A binder for the flagellar export chaperone FliS from Nitrospirota faced a problem of mixed chemistry. The site was largely helical and set leucines, isoleucines and aromatic rings among charged and polar side chains, so the nonpolar surface had to be covered without stranding the groups beside it. The starting point was a 90-residue minibinder. All structures and binding outcomes here were computed predictions, with no experimental affinity data behind them.

Target sequence: MQEQELSSPDVNELNRIKTILMLYEGASNFTKIARKKMEVGDSIGRSHYIGKTSAIIRELSNSLTMDGGDISRNLRNLYDFVHGCLHKAETQNDTKALDEAEKVIEILRSAWKELSSKN

Starting binder: MSAAKLALLTLKYMPSPRYLAGAVFLLMYDLVVRKGKITPEDIEKAKRYFRELMEAAGVSPEEAEREFEELLERERKEYEDYFEKKKKKA

Structure prediction before any mutation:
Amino acid sequence: MQEQELSSPDVNELNRIKTILMLYEGASNFTKIARKKMEVGDSIGRSHYIGKTSAIIRELSNSLTMDGGDISRNLRNLYDFVHGCLHKAETQNDTKALDEAEKVIEILRSAWKELSSKN
Amino acid sequence: MSAAKLALLTLKYMPSPRYLAGAVFLLMYDLVVRKGKITPEDIEKAKRYFRELMEAAGVSPEEAEREFEELLERERKEYEDYFEKKKKKA
């Protein structure tokens, strides 16, 4: 047997976890860049990198489809909260709102990192 | 409820990873732009990775190619507009 297919359930699940971790890390980095732009009064940079953050969060939200229930409701609330915070940060130059979005993004990243370590 | 248990439960209800491919490309393109130059090799690497993710999601090679080209053109235009605005603000 030359090479096992990459379609094995364990391999595919690990790759998905790693991909999701990469996306949350990227979103967190985008918020850090946006914060720097806000600190120096670069409104064009602020809008660009908050937009990049929002795009990543939207794709993550679209990748999760939940039937009704507590988990689905909690995730929707978290994504809605993040999008609201990013909107305020962009339109009102609100660094506190950006910090709140980053906190939620980091909580989610931490949860997926813990999953990959089987803790 | 622990964070790991929450993530396990959300994995159970996760749909096709198709949307992940687009988000990965957005990240890769930004990294390439920020290193200062975009080479054809960078684009081919991103294309191969995008195609692998789309294939894992059951998307045909033809559709994956079409979506990649749409994403690439959109990101090129977005960054061109971004840099043009930055130049003109002086």
């Amino acid at each position: 047997m030359q090479e096992q297919e990459l379609s094995s359930p364990d391999v595919n699940e690990l790759n998905r976890i790693k991909t999701i971790l990469m996306l949350y890390e990227g979103a967190s980095n985008f918020t850090k860049i946006a914060r720097k732009k806000m600190e120096v009064g670069d409104s064009i940079g602020r809008s660009h990198y908050i937009g990049k953050t929002s795009a990543i969060i939207r794709e993550l939200s679209n990748s999760l489809t939940m039937d009704g229930g507590d988990i689905s409701r909690n995730l929707r609330n978290l994504y809605d909260f993040v999008h609201g915070c990013l909107h305020k940060a962009e339109t009102q130059n609100d660094t506190k709102a950006l910090d709140e979005a980053e906190k939620v993004i980091e909580i989610l990243r931490s949860a997926w990192k813990e999953l990959s370590s089987k803790n | 409820m622990s964070a790991a248990k929450l993530a396990l439960l959300t994995l159970k209800y996760m749909p096709s990873p198709r949307y992940l491919a687009g988000a990965v490309f957005l990240l890769m393109y930004d990294l390439v732009v920020r290193k200062g130059k975009i080479t054809p090799e960078d684009i081919e690497k991103a294309k191969r990775y995008f195609r692998e993710l789309m294939e894992a999601a059951g998307v045909s090679p033809e559709e994956a190619e079409r979506e990649f080209e749409e994403l690439l053109e959109r990101e090129r235009k977005e960054y061109e507009d971004y840099f043009e605005k930055k130049k003109k603000k002086a």

Each design was made from the best one so far, called the parent, and compared with it. All changes were to the binder.

The first design, L20Q, altered a helix 2 leucine that lay against the target's Thr19 and Leu23. With this change, the binder was predicted to track the parent closely. Glutamine kept the contact with Leu23, its methylenes perhaps standing in for leucine, and the parent was retained.

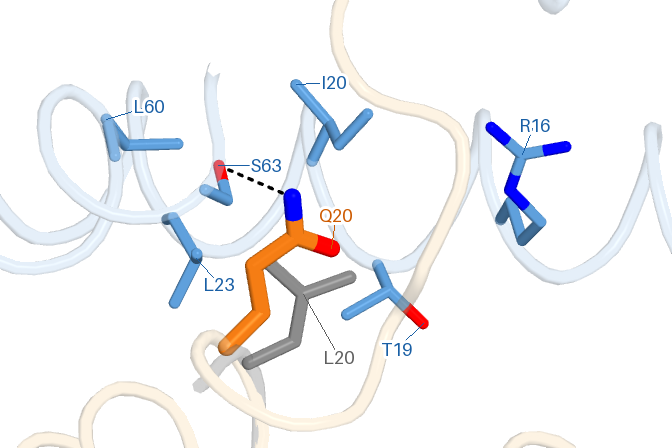
L20Q near the target's Thr19 and Leu23, with the old side chain gray, the new one orange and target residues blue. Here and below, any dashes link polar atoms that lie close in one sampled model; a bond that most other predictions lack is treated as absent in the text.

In M14L/G22I/K85R, the loop residue Met14 had rested on the target's Ile20, Leu64 and Trp112, Gly22 in helix 2 had no steady partner, and Lys85 in helix 4 had met the target's Ile44. Binding was predicted to be better, and this became the parent. Leu14 only grazed the target, Arg85 stayed on Ile44, and Ile22 reached the target's Glu59. Added packing and a helix stiffened by replacing glycine were plausible causes, though no change was tested alone.

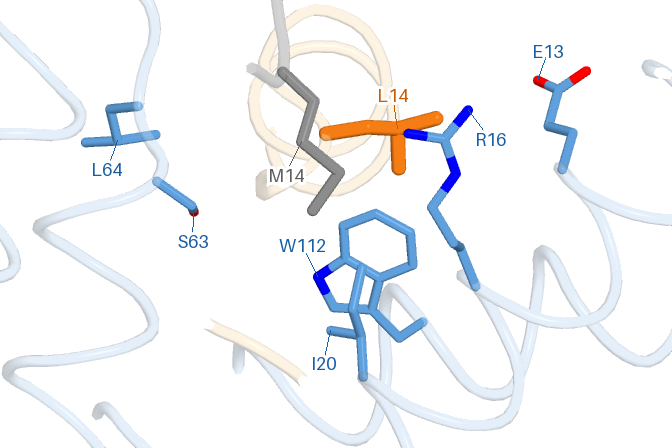
M14L with the target's Glu13, Ile20, Leu64 and Trp112.

D30G removed a helix 2 side chain that lay on the target's Phe30 and hydrogen-bonded to its Tyr49. Against the parent, the prediction was far worse, and no reliable pose emerged. The aspartate probably anchored this end of the helix, although glycine could also have loosened the helix itself.

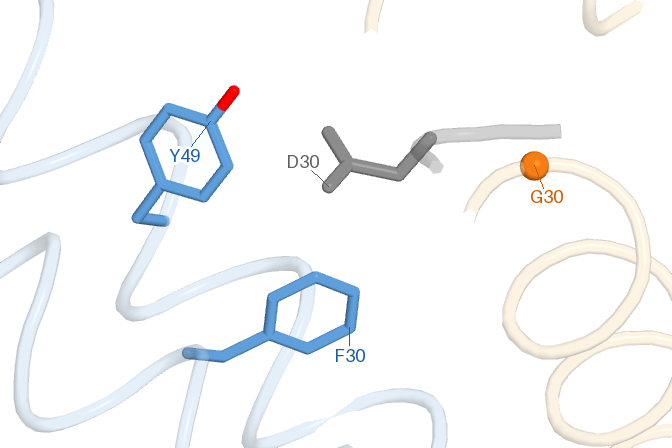
D30G, laid onto the parent's pose, with the target's Phe30 and Tyr49.

A23I/V24W enlarged neighbors in helix 2, where Ala23 had touched the target's Leu23 and Glu59, and Val24 its Met22 and Leu23. The pair appeared detrimental to predicted binding. Ile23 additionally reached the target's Ile56 and Leu60, but Trp24 barely met the valine's former partners. This face of the helix may have had too little room for both.

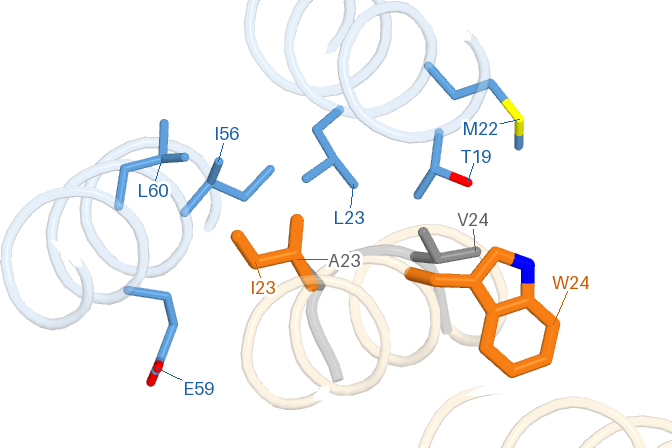
A23I/V24W with the target's Met22, Leu23, Ile56, Glu59 and Leu60.

In L6A/S16G/Y82K, Leu6 in helix 1 had brushed the target's Leu78 and Leu108, and the loop residue Ser16 its Ser63. Tyr82 in helix 4 had covered the target's Ile44, Gly45 and His48. With these changes in place, predicted binding was far weaker, and the complex could not be modelled confidently. Loss of the broad tyrosine ring was the likeliest cause, but was not isolated.

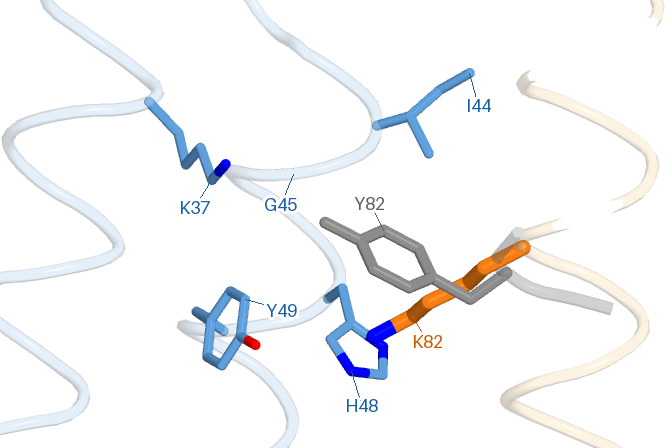
Y82K, laid onto the parent's pose, with the target's Ile44, Gly45 and His48.

A3R/L26Y/K86E replaced Ala3 in helix 1, which grazed the target's Ala111, and Leu26 in helix 2, which grazed its Lys52, Ala55 and Ile56. Lys86 in helix 4 had formed a salt bridge with the target's Asp42, close to its Lys37. Introducing the changes was predicted to lower binding sharply, leaving no dependable pose. Glu86 would have faced a like charge in Asp42, and either larger side chain could have added crowding.

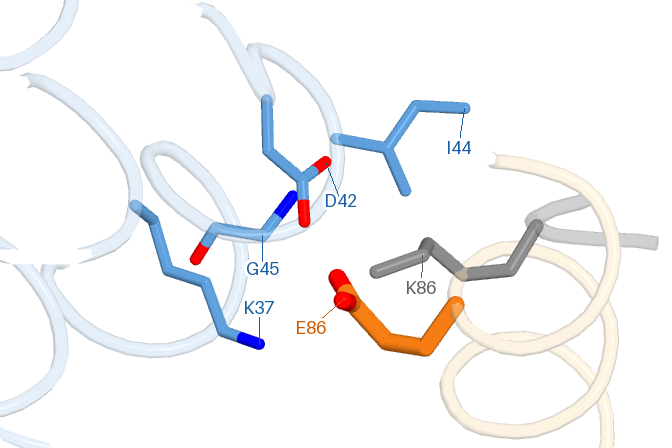
K86E, laid onto the parent's pose, with the target's Lys37, Asp42 and Ile44.

K12F/E75S changed Lys12 in helix 1, which had no steady partner, and Glu75 in helix 4, which paired with the target's Lys52. A binder carrying both was expected to underperform the parent badly, and its placement was uncertain. Serine could not have kept the salt bridge, although Phe12 may have shared the blame.

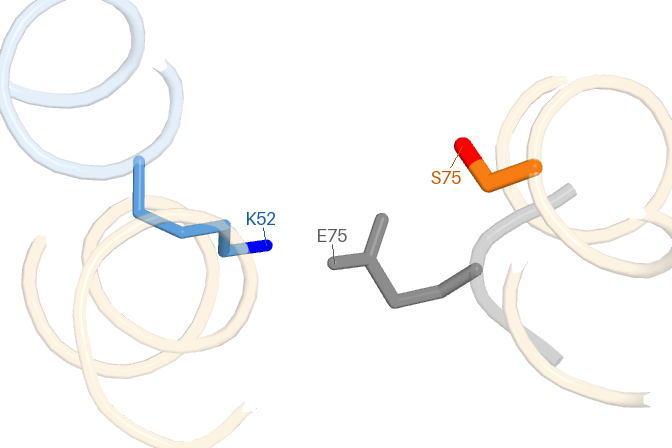
E75S, laid onto the parent's pose, with the target's Lys52.

L26I exchanged the leucine that skimmed the target's Lys52, Ala55 and Ile56 for its isomer. Binding was predicted to be better, and the change was carried forward. Ile26 settled against Ile56, while the binder's Glu78 gained a salt bridge with Lys52. Branching nearer the backbone apparently gave a closer fit at the same volume.

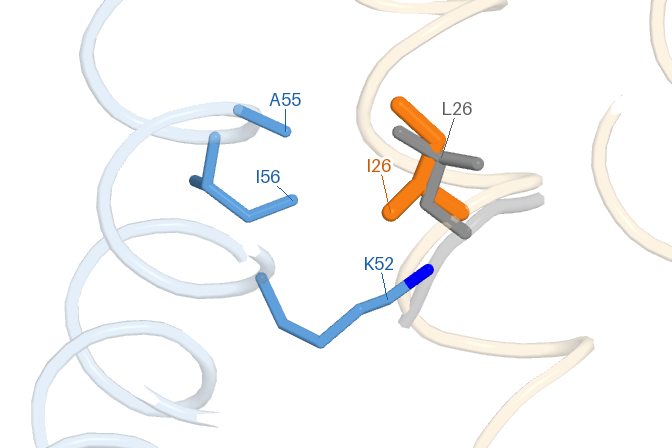
L26I with the target's Lys52, Ala55 and Ile56.

A56E placed a charge in helix 3, where alanine had made no steady contact. The computed comparison favored it, making it the new parent. Glu56 formed a salt bridge with the target's Arg16, presumably supplying both the reach and the complementary charge that alanine lacked.

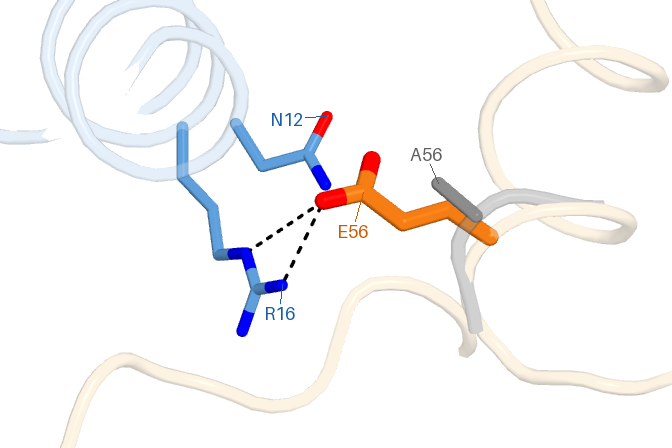
A56E with the target's Asn12 and Arg16.

E78W replaced the helix 4 glutamate that lay on the target's His48 and paired with its Lys52. It appeared detrimental to predicted binding. Trp78 hydrogen-bonded to His48 and spread over the target's Gly51, Lys52 and Ala55, but the salt bridge was gone, as was the bond from the binder's Asp30 to the target's Tyr49. Extra surface seemingly did not repay those polar losses.

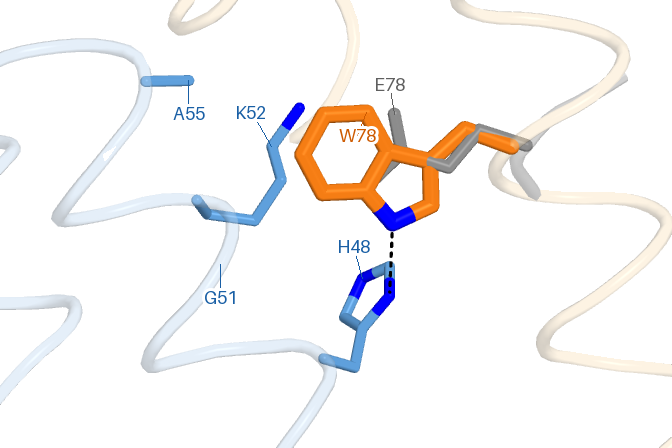
E78W with the target's His48, Gly51, Lys52 and Ala55.

In A7Y/S16N, Ala7 in helix 1 had sat against the target's Ala111 and Trp112, and Ser16 had scarcely reached its Ser63. With both in place, predicted binding was stronger, and the pair entered the parent. Tyr7 lay on the target's Leu115, while Asn16 nestled against Ser63 and made a backbone-to-backbone hydrogen bond with it. Since that bond needed no side-chain atoms, asparagine may have helped by shaping the loop, though the tyrosine could equally have been responsible.

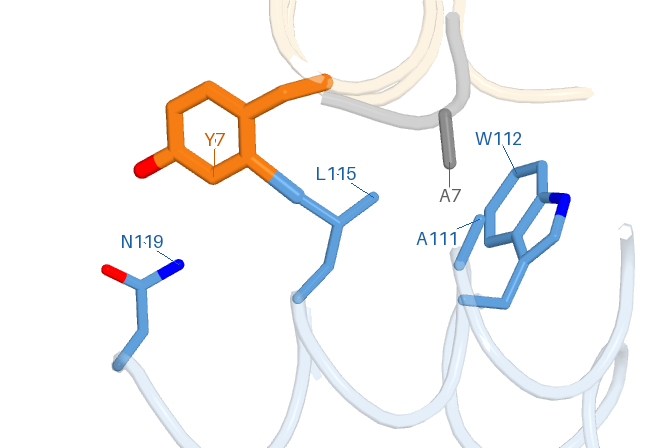
A7Y with the target's Ala111, Trp112 and Leu115.

M1K/L20M/K86R altered the terminal Met1, on the target's Asn74, and Leu20, now against its Arg16, Thr19, Ile20 and Leu23, along with Lys86, on its Asp42 and Ile44. Introducing them was predicted to lower binding. Lys1 found no steady partner, Met20 lost Leu23, and Arg86 kept the salt bridge but left Ile44. These small losses of packing may have added up.

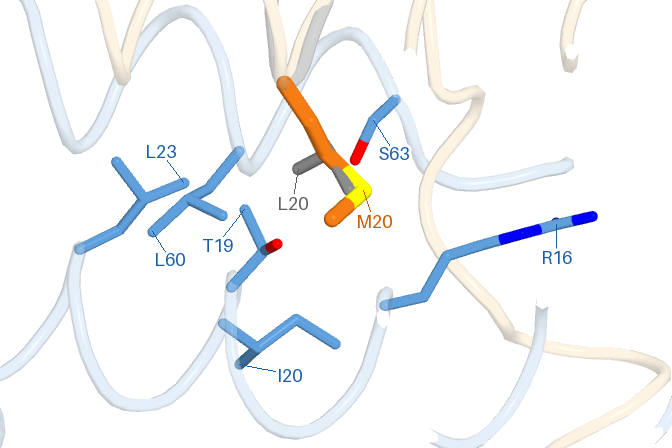
L20M with the target's Arg16, Thr19, Ile20 and Leu23.

T10S/L20P/R34T changed the same Leu20, together with Thr10 in helix 1, on the target's Ile17 and Trp112, and Arg34 in helix 2, which brushed its Ile33 and Tyr49. With these included, the binder was expected to fall far short of the parent. Ser10 lost Ile17, Thr34 only skimmed Tyr49, and Pro20 touched just the target's Ser63. The binder's Asn16 also lost its backbone bond, suggesting that proline had distorted the start of helix 2 and the adjoining loop.

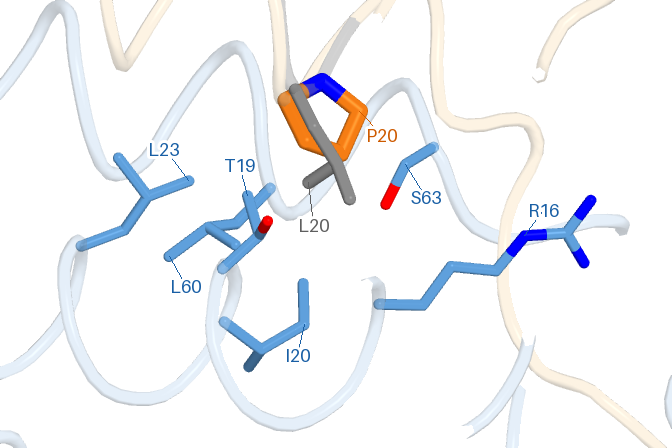
L20P with the target's Arg16, Thr19, Ile20, Leu23 and Ser63.

In Y7F/L14F/Y79H, Tyr7 had rested on the target's Leu115 and Leu14 on its Glu13 and Arg16. Tyr79 in helix 4 had hydrogen-bonded to the target's His48 and lain against its Lys52. Binding was predicted to be poorer. Phe14 reached the target's Ile20, Leu60, Leu64 and Trp112, but Phe7 moved to Glu13 and His79 barely met the tyrosine's partners. The binder's Lys5 and Leu9 also left the target's Ile71, so losses elsewhere probably outweighed the local gain.

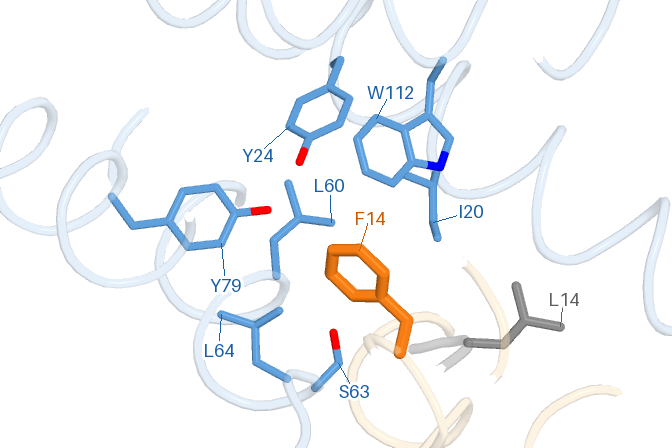
L14F with the target's Ile20, Leu60, Leu64 and Trp112.

L6V/L14F/L27V changed Leu14 alongside Leu6, now on the target's Ala111, and Leu27 in helix 2, on its Met22, Gly26 and Phe30. The computed comparison went against it. Val6 lost contact, and Val27 traded Met22 and Phe30 for the target's Ile56. Phe14 again packed widely, while helix 1 lost its hold on the target's Ile71 and Leu115. The ring may have displaced that helix in both designs, but it was never tested alone.

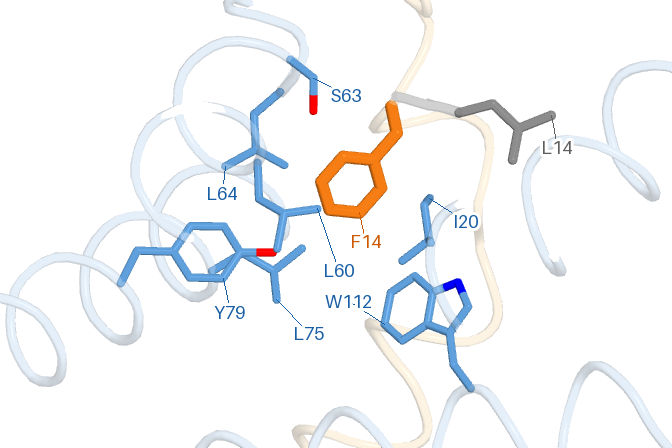
L14F with the target's Ile20, Leu60, Leu64, Leu75 and Trp112.

L6F enlarged the leucine on the target's Ala111. It appeared inconsequential for predicted binding and was not kept. Phe6 had no steady partner and the pose shifted, taking the binder's Lys5 to Ala111 and its Tyr7 to the target's Ile71 and Asn74. Helix 1 seemed to have comparable alternative seatings.

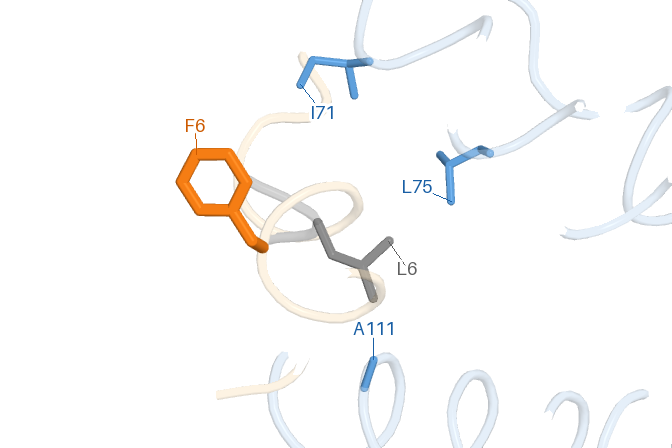
L6F with the target's Ile71, Leu75 and Ala111.

L9I altered a helix 1 leucine that touched the target's Ile71. With it in place, predicted binding was about the same, and the parent stood. Ile9 made no steady contact, suggesting that the original one had contributed little.

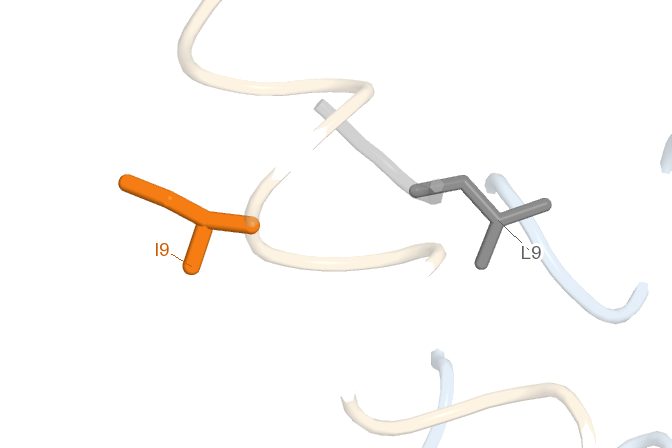
L9I, with the parent laid onto the new pose and no target residue near enough to draw.

In K5M/N16R/L20F, Lys5 in helix 1 had touched the target's Ile71, Asn16 had bonded to its Ser63 backbone, and Leu20 had lain between its Arg16 and Leu23. Introducing the changes was predicted to lower binding greatly. Met5 lost contact, the binder's new Arg16 bonded instead to the backbone of the target's Asn62 and Leu64, and Phe20 exchanged the target's Arg16 for Ser63. Added bulk may have strained the loop, but the contacts did not explain so large a fall.

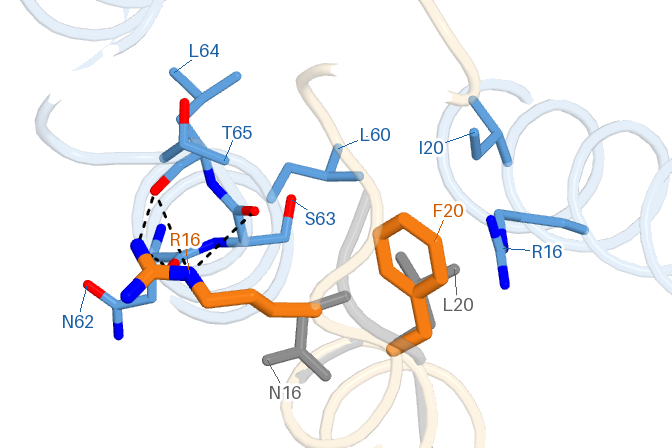
L20F/N16R with the target's Arg16, Ile20, Asn62, Ser63 and Leu64.

Y13A trimmed a loop tyrosine lying on the target's Asp67 and Gly68. The resulting binder was predicted to track the parent closely and did not replace it. Ala13 only brushed that target loop, so the ring had probably added little.

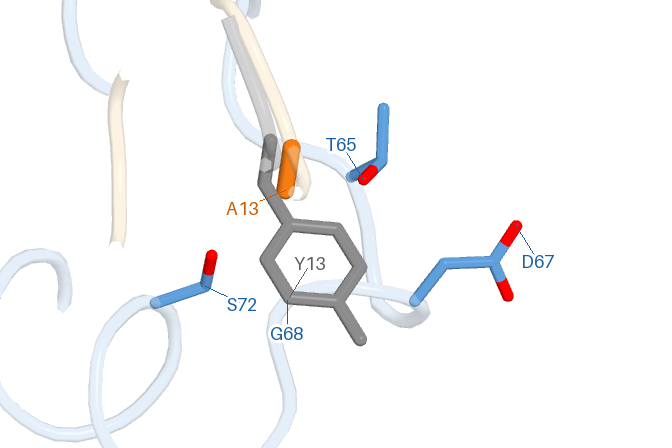
Y13A with the target's Thr65, Asp67 and Gly68.

The best design overall was A7Y/M14L/S16N/G22I/L26I/A56E/K85R, predicted to bind far better than the start, with a confidently modelled interface.

Final binder: MSAAKLYLLTLKYLPNPRYLAIAVFILMYDLVVRKGKITPEDIEKAKRYFRELMEEAGVSPEEAEREFEELLERERKEYEDYFERKKKKA

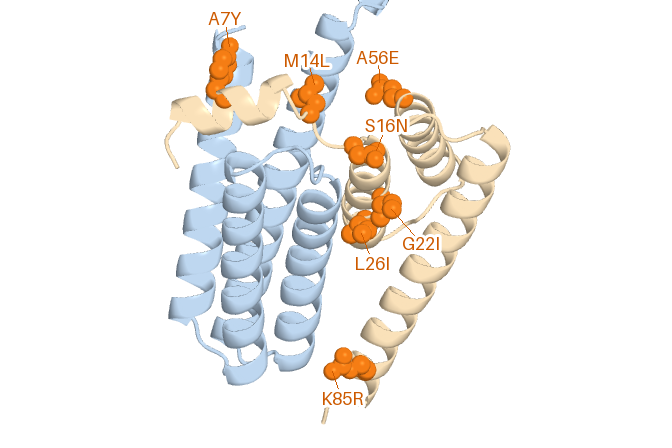
The final complex, with the target pale blue, the binder pale orange and the side chains that differ from the start as orange spheres.

The predictions favored a closely fitted helix 2 supported by polar anchors. Single changes gave the clearest evidence: the binder's Asp30 for the target's Tyr49, its Ile26 for the target's Ile56, its Glu56 for the target's Arg16, and its Glu78 for the target's Lys52. Combined changes suggested keeping an acid at binder position 75, a base at 86, and tyrosines at 79 and 82 around the target's His48. They also favored compact nonpolar residues at 23 and 24 and leucine at 27, while Tyr7, Asn16 and Ile22 arrived in improved designs without individual proof.

Binder positions 6, 9 and 13 were more forgiving, and position 20 accepted glutamine. The predictions argued against removing the Asp30 side chain or trading a salt bridge for bulk, and less directly against reversing the charge at 86 or placing proline in helix 2. Large rings that gained contacts locally while disturbing those elsewhere brought no predicted benefit.